The target was a four helix bundle protein from Flavobacteriaceae.

Target sequence: MKNKNVHFSFEDLKVYQKALDFVDVVYDLTHTFPKHEQYNLSSQFHRAAVSIALNVAEGHGDSNAQFNRFLQIAKNSVNECVVCNTIAFRRG

Starting minibinder sequence: WNKIFLKAAIDLVEELAKLIRKRKAEVNPDDSEEDIKEADQLEKDYAAIKKQLEGMLPRVEAQ

In silico complex, binder last:
Amino acid sequence: MKNKNVHFSFEDLKVYQKALDFVDVVYDLTHTFPKHEQYNLSSQFHRAAVSIALNVAEGHGDSNAQFNRFLQIAKNSVNECVVCNTIAFRRG
Amino acid sequence: WNKIFLKAAIDLVEELAKLIRKRKAEVNPDDSEEDIKEADQLEKDYAAIKKQLEGMLPRVEAQ
């Protein structure tokens, strides 16, 4: 069943779809974290991952200056995800 | 799972770099020289992140 009455232009972007896929991967990974280690780290990881998708969507259709700003924020969020993954890996 | 994360991140970063490259190729008379230079730097930054992630991947696969 395909019953989407609202279609935002950014939904056609391959990068937006990849960002959503990445968010799914992060949520799946944090689900496997030890429970008492999860709450702060998982929350940080999720927020950073979602921020990538949000900033890609917000930058779509904007001027190139605003596009650059949103992609700068998305870049910082990618770095945050790498740090969160590194922390999780080190803690086992 | 670290392998799964790295592959997803590499794919995403590559798509982001492609998007920046496409926007740079679209000539826009409203773009300032600073905006163009900022886009160039963003593309370089994303490419560097991709290379770093790819460098981490062989070590994970060896496990």

All structures and binding changes described here were predicted by a computational model, not observed in an experiment.

The first mutant, p.Ala39Met in the binder's second helix, was predicted to bind more strongly than the starting design. Alanine had only grazed target Asn68, whereas methionine reached target Asn64 and Phe67. Binder Leu16 and Ile20 also gained contacts with target Leu71 and Phe67, respectively, although binder Asn2 and Asp31 lost some packing. The long, flexible side chain probably filled space that alanine had left open. This mutant became the incumbent, the design on which the next was built.

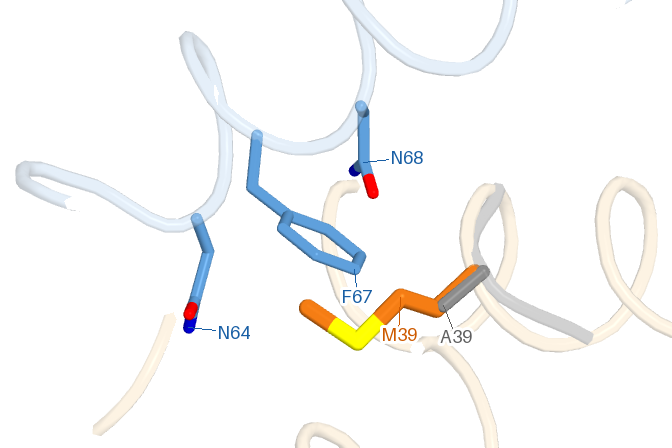
Binder p.Ala39Met beside target Asn64, Phe67 and Asn68, with the old side chain in gray, the new one in orange and target residues in blue. These views use one predicted model apiece and draw its polar contacts as dashes; a bond that most other predictions lack is treated as absent in the text.

When p.Pro58Lys was compared with the incumbent, the predicted advantage went to the mutant. Neither residue, late in the second helix, made a lasting contact with the target, so contacts did not explain the gain. Proline lacks the backbone hydrogen-bond donor that a helix relies on, and replacing it may have steadied the binder's fold. The substitution was carried forward.

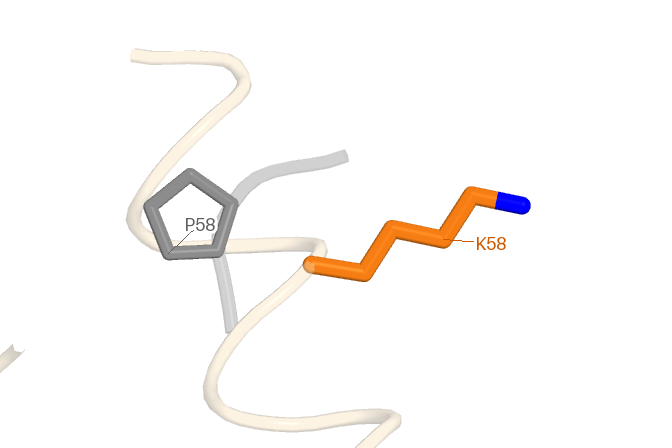
Binder p.Pro58Lys, with no target residue near enough to be drawn.

Once p.Arg23Ser was made in the first helix, the modelled interaction with the target was undermined. Arginine had hydrogen-bonded to target Asn64 and the backbone of Gly61 and Ser63 while resting against Phe67. Serine kept only the Phe67 contact, presumably being too short to reach the polar partners. The contacts recently gained by binder Leu16 and Ile20 disappeared too, and the incumbent stayed.

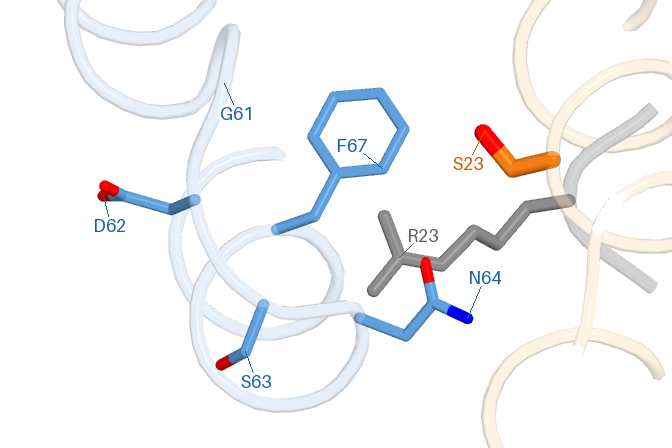
Binder p.Arg23Ser with target Gly61, Ser63, Asn64 and Phe67.

The model suggested that p.Arg23Asn hindered recognition of the target. Asparagine can donate hydrogen bonds, but here it merely brushed target Asn64 and Phe67, and binder Leu16 and Ile20 again lost packing. Polarity without arginine's reach was apparently insufficient, and the mutant was set aside.

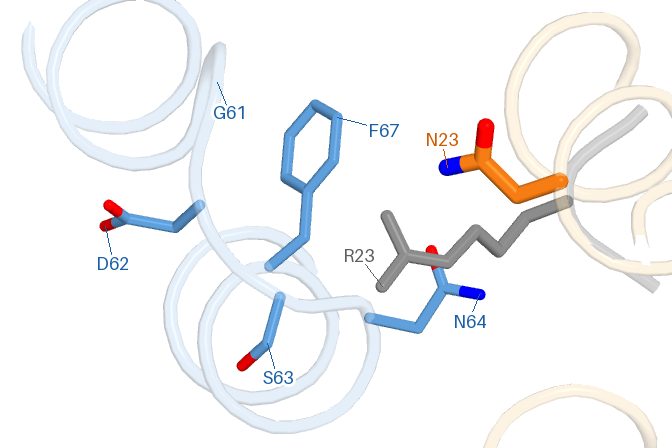
Binder p.Arg23Asn near target Gly61 through Asn64 and Phe67.

According to the model, p.Asp35Ala in the second helix left the interface about as strong as the incumbent's. Alanine gave up aspartate's packing against target Asn64 and Ala65, but kept the hydrogen bond to target Asn68, which came from the binder's backbone. Binder Glu38 traded packing for a hydrogen bond to that same asparagine, and binder Arg23 lost its bond to target Gly61. The aspartate side chain seemed dispensable, but with nothing gained, it was retained.

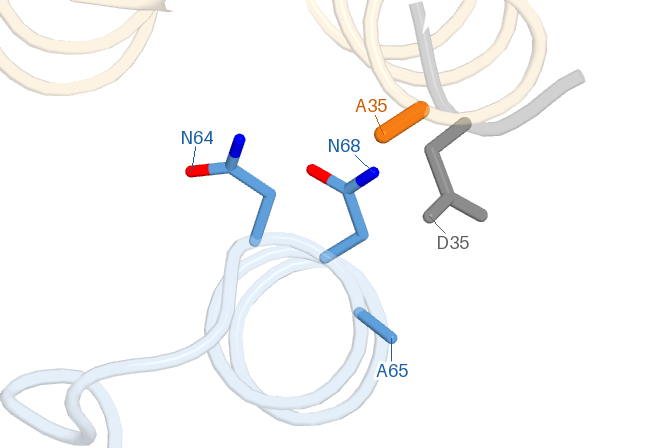
Binder p.Asp35Ala beside target Asn64, Ala65 and Asn68.

The substitution p.Arg23Tyr was predicted to be unfavorable for binding. Tyrosine lay against target Asn64 and Phe67 and bonded to Asn64 through its own backbone, but arginine's bonds to the target backbone were gone. Binder Asp31 lost its hydrogen bond to target Asn64, and binder Leu16 and Ile20 lost packing. Aromatic bulk appeared to be a poor substitute for a long hydrogen-bond donor, and the incumbent stood.

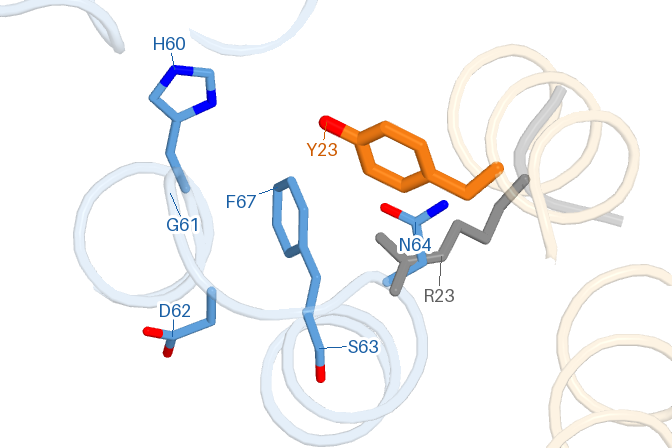
Binder p.Arg23Tyr with target His60 through Asn64 and Phe67.

Against the incumbent, p.Arg23Val was computed to bind more weakly. Valine touched target Asn64 and Phe67, but its hydrocarbon side chain could supply none of arginine's hydrogen bonds. Binder Leu16, Ile20 and Asp31 suffered the same losses as with tyrosine. New contacts from binder Leu19 to target Leu71 and binder Leu42 to target Lys75 evidently did not compensate, and valine was dropped.

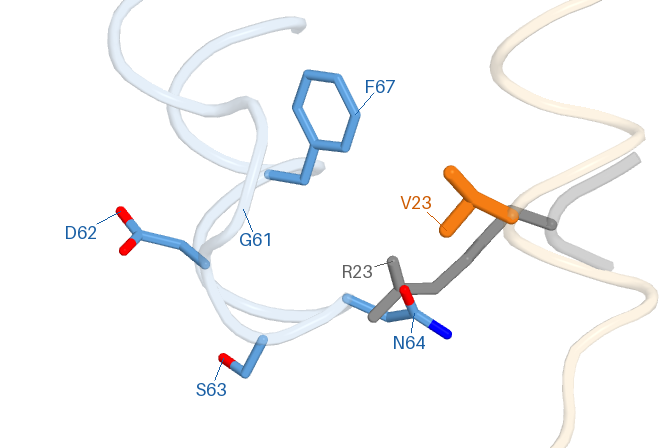
Binder p.Arg23Val near target Gly61, Ser63, Asn64 and Phe67.

Between p.Trp1Ser and the incumbent, the predicted advantage lay with the mutant, and by a large margin. Tryptophan, in the loop at the binder's N-terminus, had leaned on target Asp28 and Leu29, whereas serine had no persistent partner. Binder Arg23 also lost its bond to target Gly61, so the contacts offered no clear explanation. Perhaps the bulky ring fitted awkwardly at the edge of the interface, where a small polar residue could remain in water. This mutant became the incumbent, carrying Ser1, Met39 and Lys58.

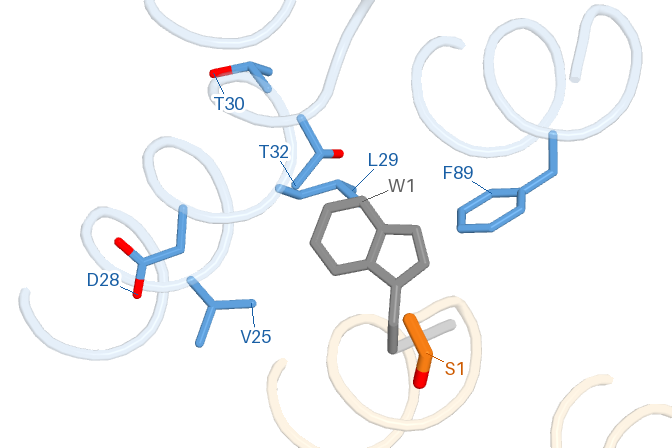
Binder p.Trp1Ser with target Val25, Asp28, Leu29 and Phe89.

When p.Arg23Asn was made again, now in the new incumbent, the predicted interaction was weakened. Here arginine had bonded to target Asn64 and the backbone of Asp62 and Ser63, and had lain against Phe67. Asparagine instead touched target Asn64 and hydrogen-bonded to Asn68, while binder Ile20 and Met39 both came away from target Phe67. A bond to a different partner did not seem to replace the hold on the target's loop, so arginine remained.

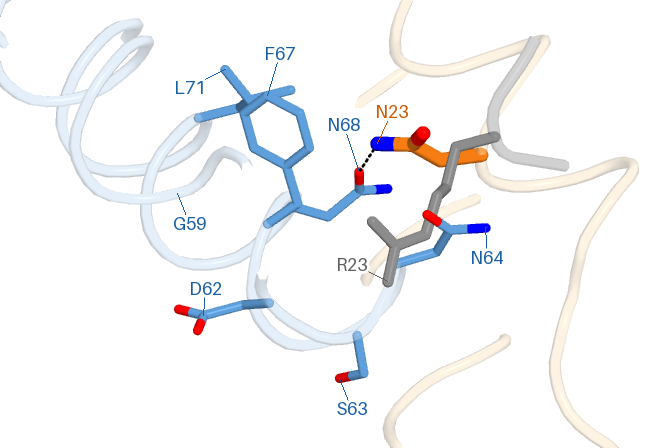
Binder p.Arg23Asn among target Asp62, Ser63, Asn64, Phe67 and Asn68.

The model suggested that p.Glu15Asp in the first helix had little effect on recognition. Glutamate had lain along target Lys14, Val15 and Lys18, forming a salt bridge with Lys14. The shorter aspartate lost that packing but paired with target Lys18, and binder Leu53 gained contact with target Val82. Exchanging one lysine partner for another may have preserved the balance. The substitution was not kept.

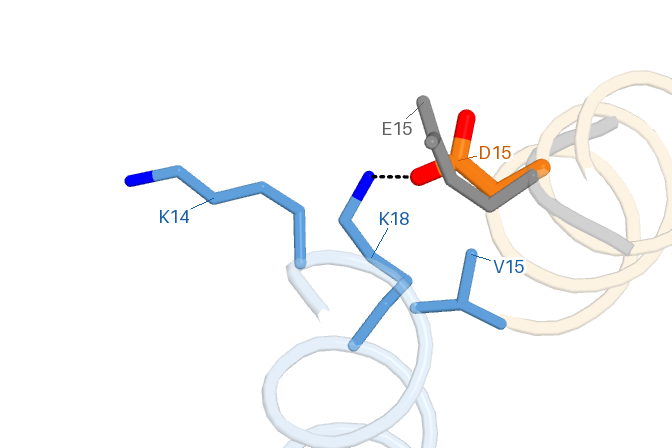
Binder p.Glu15Asp beside target Lys14, Val15 and Lys18.

In the model, p.Leu53Ile in the second helix left the strength of the interface essentially intact. Leucine had only skimmed target Val82, while isoleucine settled against it. Moving the branch point of a hydrophobic side chain thus firmed up a contact, but seemingly one too minor to matter, and the incumbent was unchanged.

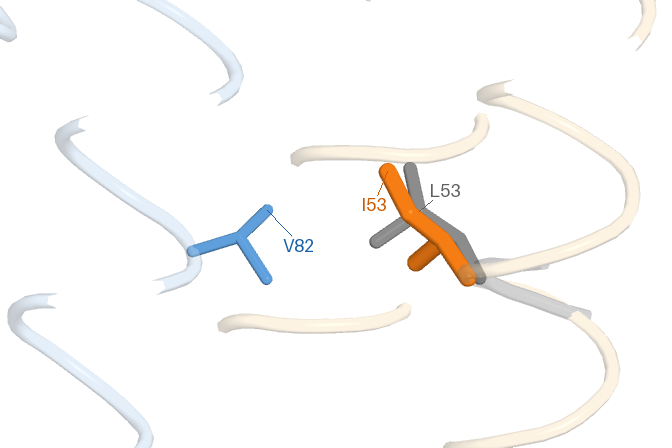
Binder p.Leu53Ile next to target Val82.

The first-helix substitution p.Ala9Met was predicted to be neutral for binding. Alanine had scarcely reached target Phe22, whereas methionine nestled against Phe22, Val78 and Cys81. Binder Met56, however, lost contact with target Val82. This hydrophobic patch had room for a larger residue, but the loss elsewhere may have cancelled the benefit. Alanine stayed.

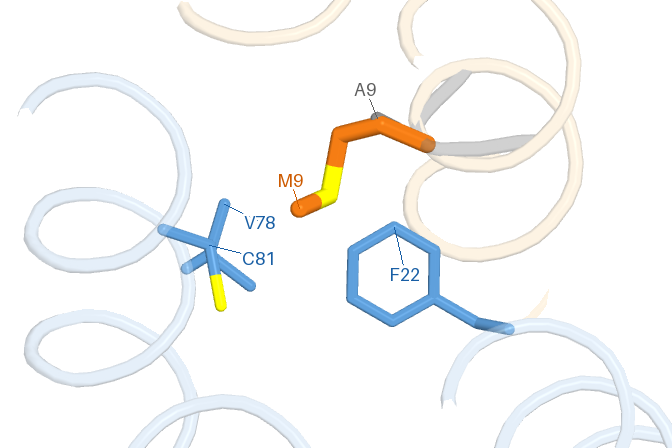
Binder p.Ala9Met with target Phe22, Val78 and Cys81.

Compared with the incumbent, the neighboring substitution p.Ala8Val was equivalent in predicted binding. Valine preserved alanine's contact with target Val25 and added target Phe22. As at binder position 9, extra hydrophobic surface appeared to be tolerated without being rewarded, and the mutant was not taken further.

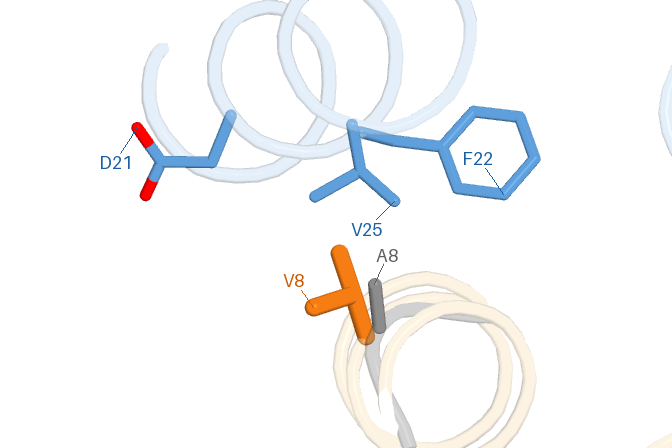
Binder p.Ala8Val near target Asp21, Phe22 and Val25.

The comparison of p.Glu38Lys with the incumbent ended in a predicted tie. Glutamate, in the second helix, had rested against target Asn68, which lysine hardly met. Tolerance of a full charge reversal suggested that this position contributed little electrostatic attraction. Glutamate was retained.

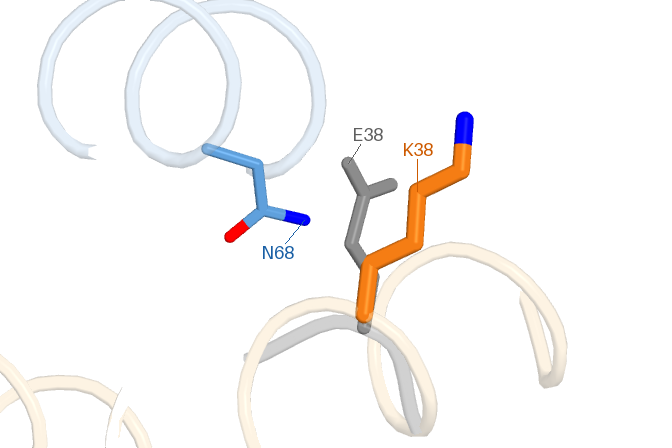
Binder p.Glu38Lys beside target Asn68.

With p.Phe5Tyr in the first helix, modelled binding was preserved at the incumbent's level. Phenylalanine had sat among target Phe22, Val26, Phe45, Cys81, Val82 and Asn85. Tyrosine kept much of this packing, added target Leu29 and hydrogen-bonded to the backbone of Cys81, but both it and binder Met56 lost target Val82. The pocket seemed to accept either ring, with gains offsetting losses, and the incumbent stood.

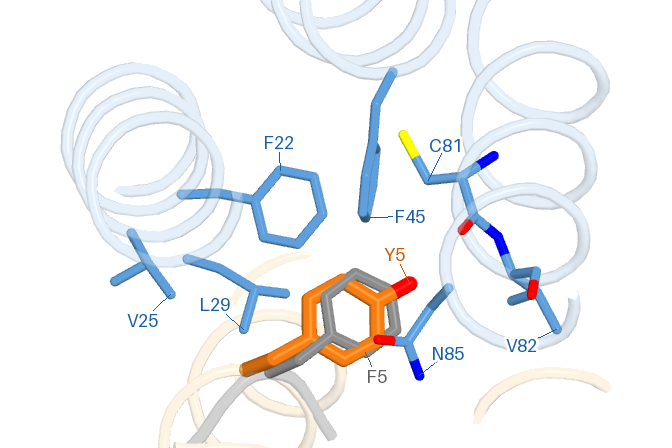
Binder p.Phe5Tyr among target Phe22, Leu29, Phe45, Cys81, Val82 and Asn85.

The model suggested that p.Asn2Gln, at the start of the first helix, did not appreciably affect recognition. The longer amide stayed against target Phe89 but lost asparagine's hydrogen bond to target Asn85. That bond probably contributed little, as is common where water can compete for polar groups. The substitution was not adopted.

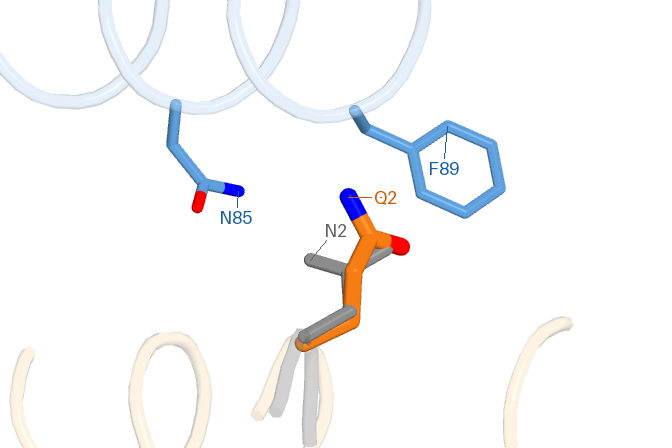
Binder p.Asn2Gln with target Asn85 and Phe89.

The best design overall combined p.Trp1Ser, p.Ala39Met and p.Pro58Lys. It was predicted to bind far better than the starting design, and its interface was modelled with confidence.

Final sequence: SNKIFLKAAIDLVEELAKLIRKRKAEVNPDDSEEDIKEMDQLEKDYAAIKKQLEGMLKRVEAQ

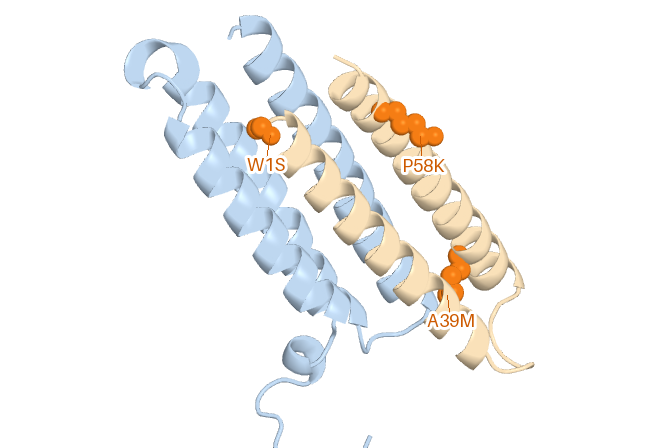
The whole final complex, with the target in pale blue, the binder in pale orange and the side chains that differ from the start as orange spheres.

Taken together, the predictions favored a binder with a hydrophobic face and well-placed polar anchors. An aromatic residue at binder position 5 occupied the pocket around target Phe22 and Phe45, with binder Leu12 nearby. Binder Leu16, Leu19, Ile20 and Leu42 covered the surface around target Phe67 and Leu71, where methionine was preferred to alanine at position 39. The clearest polar preference was for binder Arg23, long enough to bond to the target's loop backbone while lying against Phe67. Either acidic residue at binder position 15 found a target lysine, and binder Asp45 and Tyr46 engaged target Lys75, although these two were never varied.

The predictions argued against serine, asparagine, tyrosine or valine at binder position 23, and favored serine over tryptophan at position 1 and lysine over proline at position 58. Extra packing at binder positions 8, 9 and 53 brought no clear gain, so added contact alone was a poor guide to better predicted binding.